Scientist: How does a small protein grip a surface that mixes an exposed strand, greasy patches and many polar amides? It has to satisfy hydrogen bonds while covering hydrocarbon. Our target is a bacterial macro domain-containing protein, and our binder is a 64-residue minibinder.

Target: MLRFTIGNLLDSSAQALVNTVNTVGVMGKGIALQFKLAFPHNFEVYRQACLNGNLQTGQVLVVKDSNLLLGERLIINLPTKRHWKLPSAYEYIESGLIALAEYLQANPVQSLAMPALGCGNGGLDWKLVRPMIGHYLGELDTDIWVYEPKIN

Starting binder: RVVPVSEEENKKLSEEFKKIKDKYVSFVKKQPGEDSFFFKRIEFNGKTLYLKFSKEGLKVYKKV

Predicted starting complex, target first:
């Protein structure tokens, strides 16, 4: 079941958390920086994957990590940019949503929390991204919580 | 639906994709924690396949 909500993604109790990343290995701003601080093991795996050229748009890197406050989580690193200096693109969001939906069908989880892909520092329009999320994720059995971009 | 291919087909496809399998599986095996994996879409012979690379090797899925 797909639900849209407001708040901080990292306050979610969902089994899986989606982290939006670039493919160069930097978690420097926004929700990605919060993931780096909360899940340093996930960041190190992600950084190494980027340096070795293993992580690309249209695929996901999944890492089990934990911290004392949040407990254990599956971190799904989903590339929405190819470089942190460059904007996102709707094609990266679409290919990422396809990969995520197909990952969830092959590897079910009970619940997942995700951000508004590409709409923060990525520069994409939430009015266009929201229906894309509904199209690819709306019929999955997973309980999915989409954290809308903050009004500002 | 996304489902695993047969064990026989998985062995054949693992040989077909040996270069990418070796690259991704060797990376995953070097990571501490043993719990990381990649999930990647590819096109092969006009069909869409999904490759899961974990410490256990390459597992191939197809959409039905």
């Amino acid at each position: 079941m797909l639900r849209f909500t407001i708040g901080n993604l990292l306050d979610s109790s969902a089994q899986a958390l989606v982290n939006t990343v670039n493919t160069v290995g930097v978690m420097g701003k926004g929700i990605a920086l919060q993931f780096k601080l909360a899940f340093p093991h996930n960041f190190e795996v992600y950084r190494q994957a980027c340096l070795n050229g293993n992580l690309q748009t249209g695929q996901v890197l999944v890492v089990k990590d934990s911290n004392l406050l949040l407990g254990e989580r599956l971190i799904i690193n989903l590339p929405t940019k190819r470089h942190w200096k460059l904007p996102s693109a709707y094609e990266y969001i679409e290919s990422g949503l396809i990969a995520l939906a197909e990952y969830l069908q092959a590897n079910p989880v009970q619940s997942l929390a995700m951000p508004a892909l590409g709409c923060g520092n990525g520069g994409l329009d939430w009015k266009l991204v929201r229906p894309m999320i509904g199209h690819y994720l709306g019929e999955l059995d997973t309980d999915i919580w989409v954290y809308e971009p903050k009004i500002n | 639906r996304v489902v695993p291919v047969s064990e026989e087909e998985n062995k054949k496809l693992s040989e077909e994709f040996k270069k990418i399998k070796d690259k991704y599986v060797s990376f995953v095996k070097k990571q501490p924690g043993e719990d990381s994996f990649f999930f990647k879409r590819i096109e092969f012979n006009g069909k869409t396949l999904y490759l899961k690379f974990s410490k256990e090797g390459l597992k191939v899925y197809k959409k039905v």

Colleague: Every structure and outcome here is a computational prediction, with no assay behind it. Initially, the binder's second strand pairs with the target's backbone at V60 and V62, while its helix lies against the loop around target N54. Each variant is compared with the working design, the best so far.

Scientist: Do Y24→E and F37→V cost us anything in binding?

Colleague: Yes, predicted binding falls sharply, and no reliable pose emerges. Binder Y24 hydrogen-bonds to the backbone of target N54, while binder F37 covers target V62 and Y103. Losing either ring could be responsible.

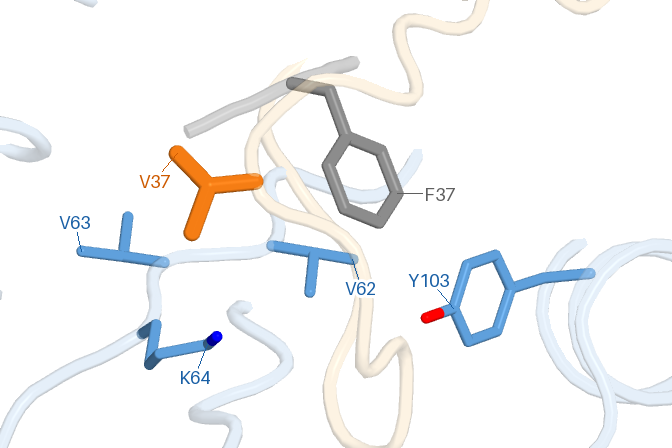
F37→V, overlaid on the earlier pose near target V62 and Y103, with the old side chain gray, the new orange and target residues blue. Each close-up shows one of several predicted models, with close polar atoms joined by dashes; some don't hold up in repeat predictions, and the text doesn't count them.

Scientist: Any binding benefit from K23→Q with K40→Y?

Colleague: None. The pair is a severe predicted liability, leaving the binder's placement uncertain. Its helical K23 only grazes target N52, G53 and N54, and its K40 rests against target Q59. Such modest contacts don't explain the drop.

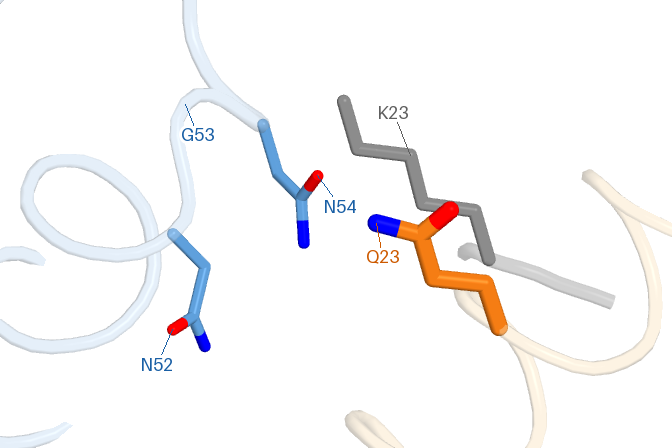
K23→Q beside target N52, G53 and N54.

Scientist: Tell me if K40→Q with K63→H compromises binding.

Colleague: Yes, modelled binding is compromised. Binder Q40 gains a hydrogen bond to target Q59, but the histidine on the fourth strand gives up lysine's salt bridge to target E102. The lost charge pair may outweigh the gain.

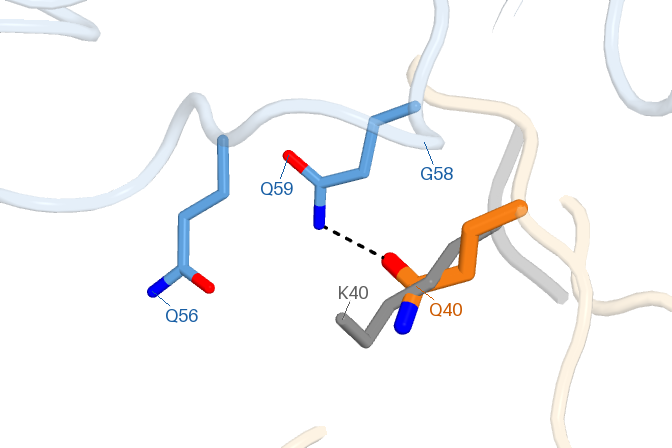
K40→Q near target Q56 and Q59.

Scientist: How is the thermodynamic favorability of binding affected by F39→I and K40→R?

Colleague: It is predicted to drop steeply, with no dependable pose. Binder F39 lies against target E102, Y103 and A106, which isoleucine may cover less well. The bulkier arginine beside target Q59 could also contribute.

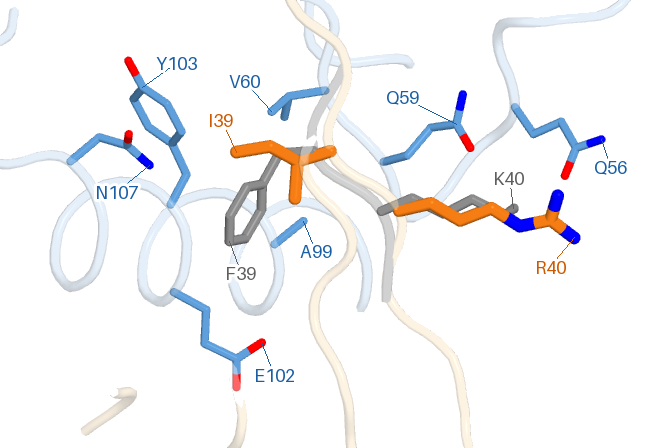
F39→I and K40→R, overlaid on the earlier pose near target Q59, E102 and Y103.

Scientist: Would the F27→Y, F37→Y variant be preferred over the working design?

Colleague: No, the working design is expected to bind far better. Binder F27 sits against target Q48, A49, N52 and N54, and binder F37 against target V62 and Y103. Each edit adds a hydroxyl that may be costly to bury, though there is no trustworthy pose to check.

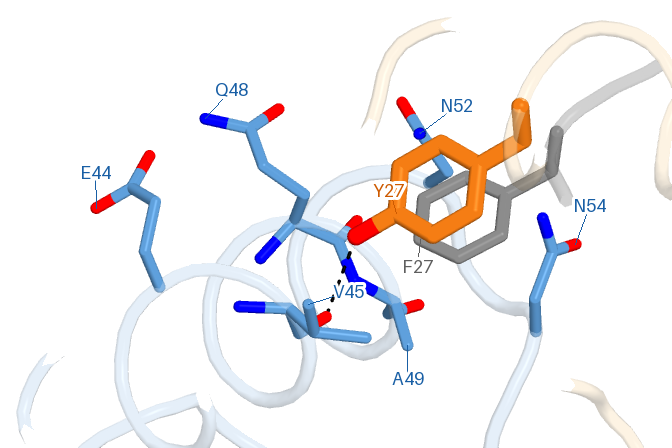
F27→Y near target Q48, A49 and N52.

Scientist: Do F37→Y and F39→L cost us any binding?

Colleague: Yes, much of the predicted binding is lost, along with a clear pose. Both original rings on the binder's second strand touch target Y103. Leucine stays greasy and tyrosine stays aromatic, so shape or added polarity may matter.

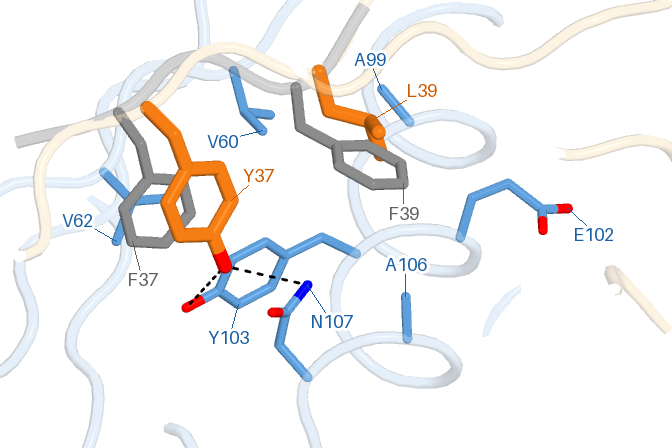
F37→Y and F39→L near target V62, Y103 and A106.

Scientist: Any benefit from P32→Y with Y50→K?

Colleague: None. Computed binding is far weaker and the pose unresolved. The binder's loop proline touches target H41, and its Y50 hydrogen-bonds to target E102. A looser loop or the missing tyrosine could hurt, even though lysine complements glutamate's charge.

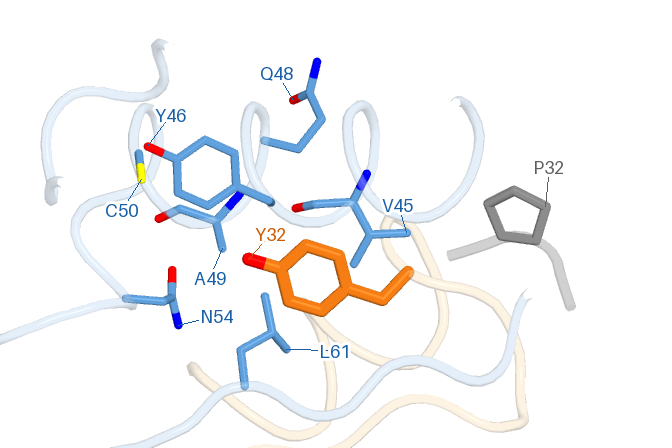
P32→Y, overlaid on the earlier pose near target V45, Y46 and A49.

Scientist: Tell me if Y24→K with F37→S compromises binding.

Colleague: Yes, badly, according to the prediction, which finds no convincing pose. The binder loses the rings that meet target N54, V62 and Y103. Small, polar serine probably covers the hydrophobic patch poorly, but its effect isn't isolated.

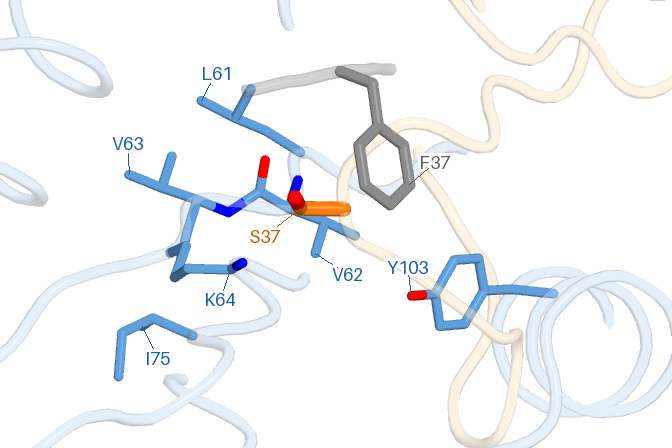
F37→S, overlaid on the earlier pose near target V62 and Y103.

Scientist: How do F27→L and Y61→D affect the favorability of binding?

Colleague: It goes far down in the model, with no settled pose. Leucine offers less surface to the target helix around A49, while aspartate puts charge where binder Y61 touches target A106. Either could weaken packing.

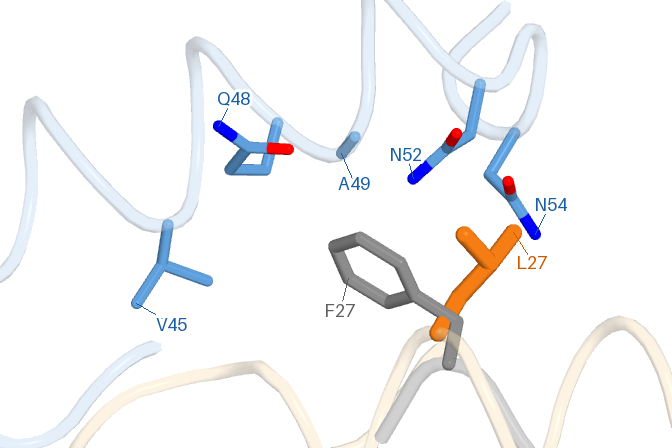
F27→L, overlaid on the earlier pose near target Q48, A49 and N52.

Scientist: Would Y24→L with F39→G be preferred for engaging the target?

Colleague: No, the working design is predicted to bind far better, and the variant can't be placed reliably. Leucine cannot make tyrosine's hydrogen bond to target N54. Glycine removes the ring against target Y103 and may also loosen the binder's strand.

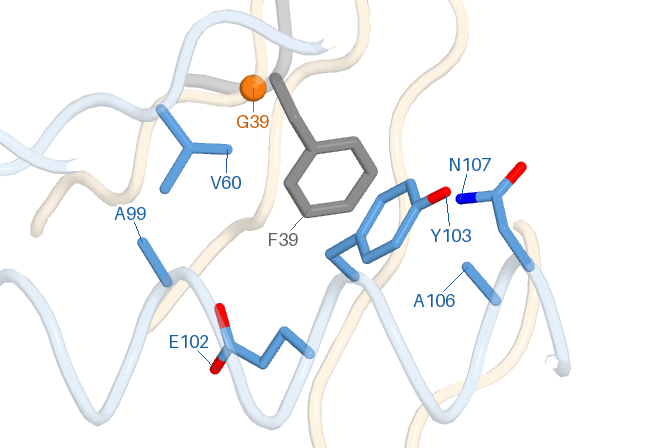
F39→G near target E102, Y103 and A106.

Scientist: Do D35→V and F39→K cost us anything?

Colleague: No, predicted binding improves greatly, and this becomes the working design. Binder position 35 leaves target K64 for the hydrophobic V45 and V63, which suit valine. Binder K39 now lies against target Q59.

The pose shifts, with the strand pairing sliding by one residue. Binder F38 takes over the target's V60 backbone and E102, Y103 and A106 patch. Binder S36 replaces F37 opposite target V62, and binder E34 pairs with target K64. Both edits may favor this register, so neither gets sole credit.

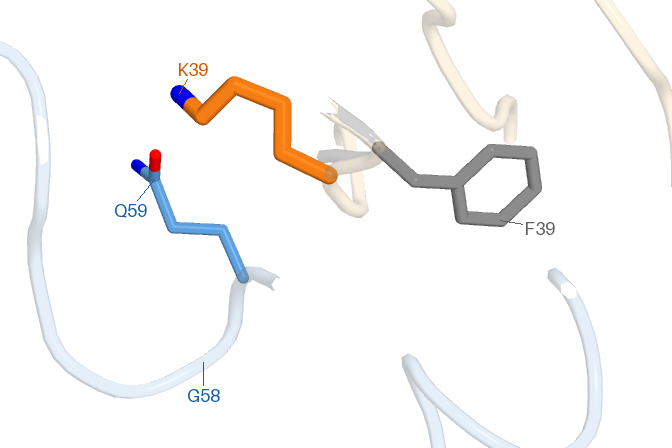
F39→K near target G58 and Q59, with the old binder overlaid on the new pose.

Scientist: Any binding benefit from Y24→T with F27→Q?

Colleague: None, they're a predicted liability. Threonine hardly reaches target N54 and loses tyrosine's hydrogen bonds to it and to target Q59. Glutamine hydrogen-bonds to N54 but abandons target Q48 and A49. New polar contacts apparently don't repay what the rings provide.

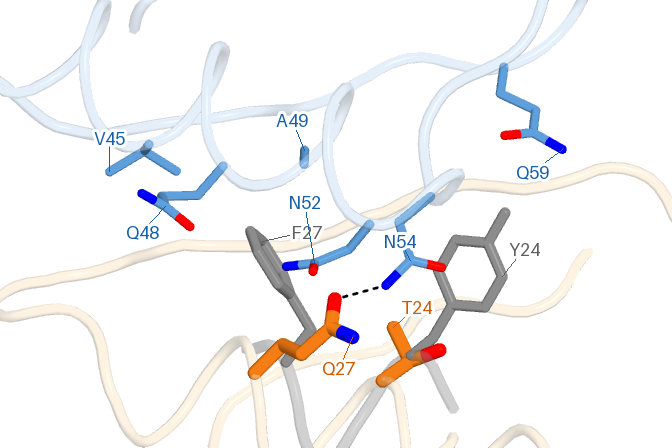
Y24→T and F27→Q near target A49, N54 and Q59.

Scientist: Tell me if E34→Q with Y50→F compromises binding.

Colleague: Yes, modelled binding suffers heavily, and no credible pose remains. Glutamine removes the charge behind binder E34's salt bridge to target K64, while phenylalanine removes a hydroxyl from the ring against target E102. Both losses may contribute.

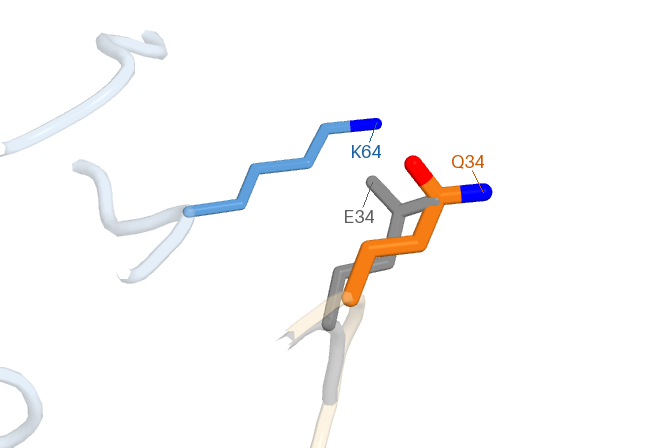
E34→Q beside target K64.

Scientist: How is binding favorability affected by E34→Q with S36→M?

Colleague: It goes down in the prediction. Both binder positions keep their backbone hydrogen bonds, and methionine adds packing against target V62 and Y103. However, the salt bridge to target K64 disappears, again suggesting that glutamate's charge matters.

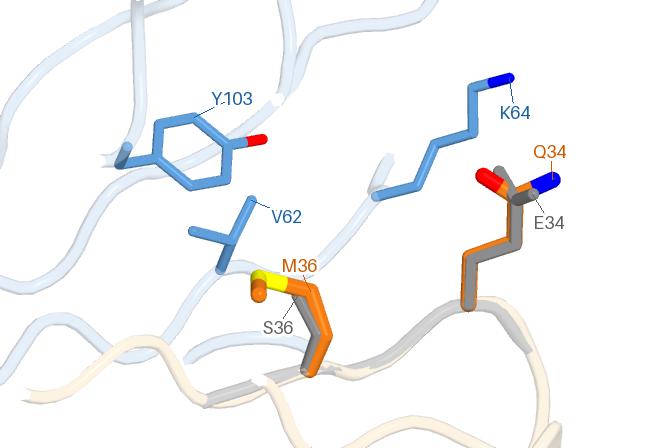
E34→Q and S36→M near target V62, K64 and Y103.

Scientist: Would the F27→L, F38→L variant be preferred?

Colleague: No, the working design is expected to bind far better, and the variant has no well-defined pose. Binder F27 covers the target helix around A49, and binder F38 covers target E102, Y103 and A106. Leucine may be too small to replace a broad, flat ring at one or both sites.

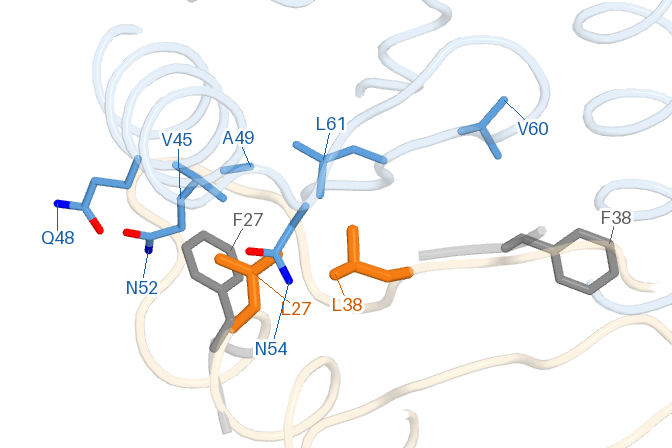
F27→L and F38→L, overlaid on the earlier pose near target A49, N54, V60 and L61.

Scientist: Do K23→R and L49→V cost us anything in binding?

Colleague: No, the variant gains predicted binding, and both edits join the working design. Lysine hydrogen-bonds to the backbone of target G53. Arginine, with more donor groups, keeps that bond and also reaches target N54 and the N52 backbone. Binder position 49, on the third strand, makes no lasting target contact either way, so arginine is the likelier cause, though it isn't isolated.

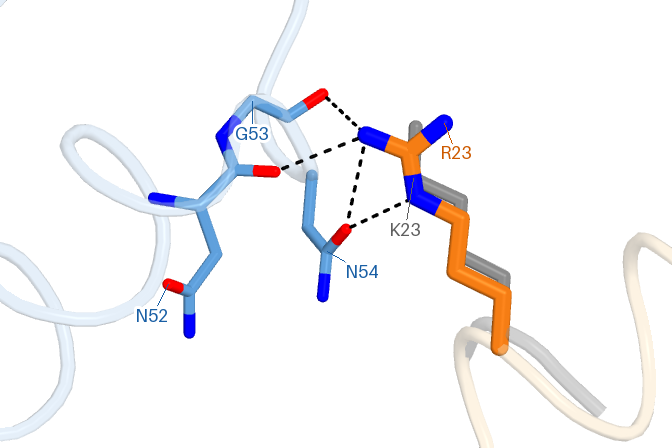
K23→R beside target N52, G53 and N54.

Scientist: Any binding benefit from Y24→L with I42→K?

Colleague: No predicted benefit, and no real harm, so the working design stays. Leucine still rests against target N54 but loses the hydrogen bonds to its backbone and to target Q59. Binder position 42 has no persistent target contact before or after. In this pose, packing at binder position 24 may matter more than the hydroxyl.

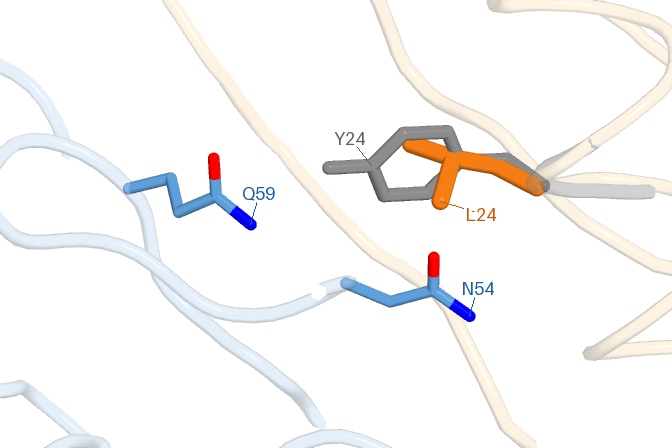
Y24→L near target N54 and Q59.

Scientist: Tell me if R23→S with F27→I compromises binding.

Colleague: Yes, computed binding is weaker. Serine keeps a hydrogen bond to target N54 but loses those to the N52 and G53 backbone. Isoleucine touches target N52 while leaving Q48 and A49. Both side chains probably lack reach, and binder K63 also loses its salt bridge to target E102.

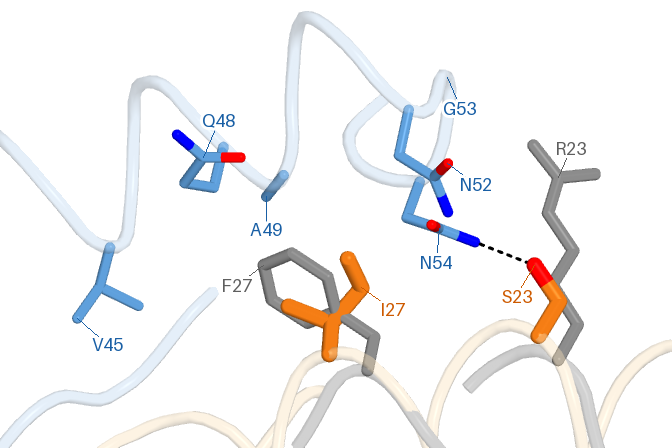
R23→S and F27→I near target A49, N52, G53 and N54.

Scientist: Which design comes out best overall?

Colleague: The one carrying K23→R, D35→V, F39→K and L49→V. It is predicted to bind far better than the start, with a confidently modelled interface.

Final binder: RVVPVSEEENKKLSEEFKKIKDRYVSFVKKQPGEVSFFKKRIEFNGKTVYLKFSKEGLKVYKKV

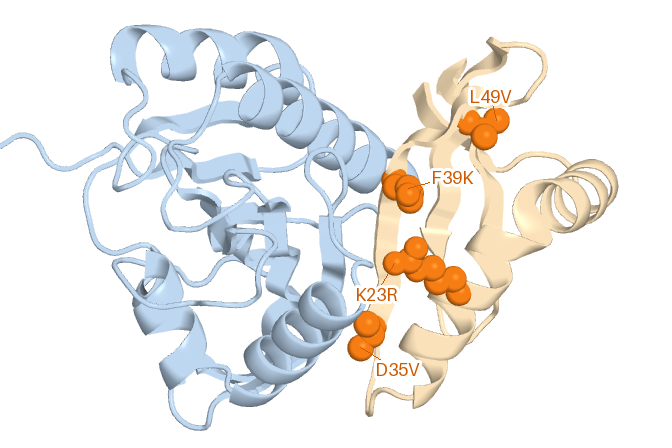
The final complex, with the target pale blue, the binder pale orange and the side chains changed from the start as orange spheres.

Scientist: So what does this target want from a binder?

Colleague: The predictions favor backbone pairing of binder E34, S36 and F38 with target K64, V62 and V60. Around it they favor hydrophobic cover: binder V35 against target V45 and V63, binder F37 against target L55 and L61, binder F38 against target Y103 and A106, and binder F27 against target Q48 and A49.

At the edges, they favor glutamate at binder 34 for target K64, lysine at binder 63 for target E102, and arginine at binder 23 for the target's N52 to N54 turn. Binder position 24 accepts tyrosine or leucine. They disfavor variants that replace the phenylalanines at binder 27, 37 or 38, or remove either salt bridge, though those edits always come paired with another, so each one's share is an inference.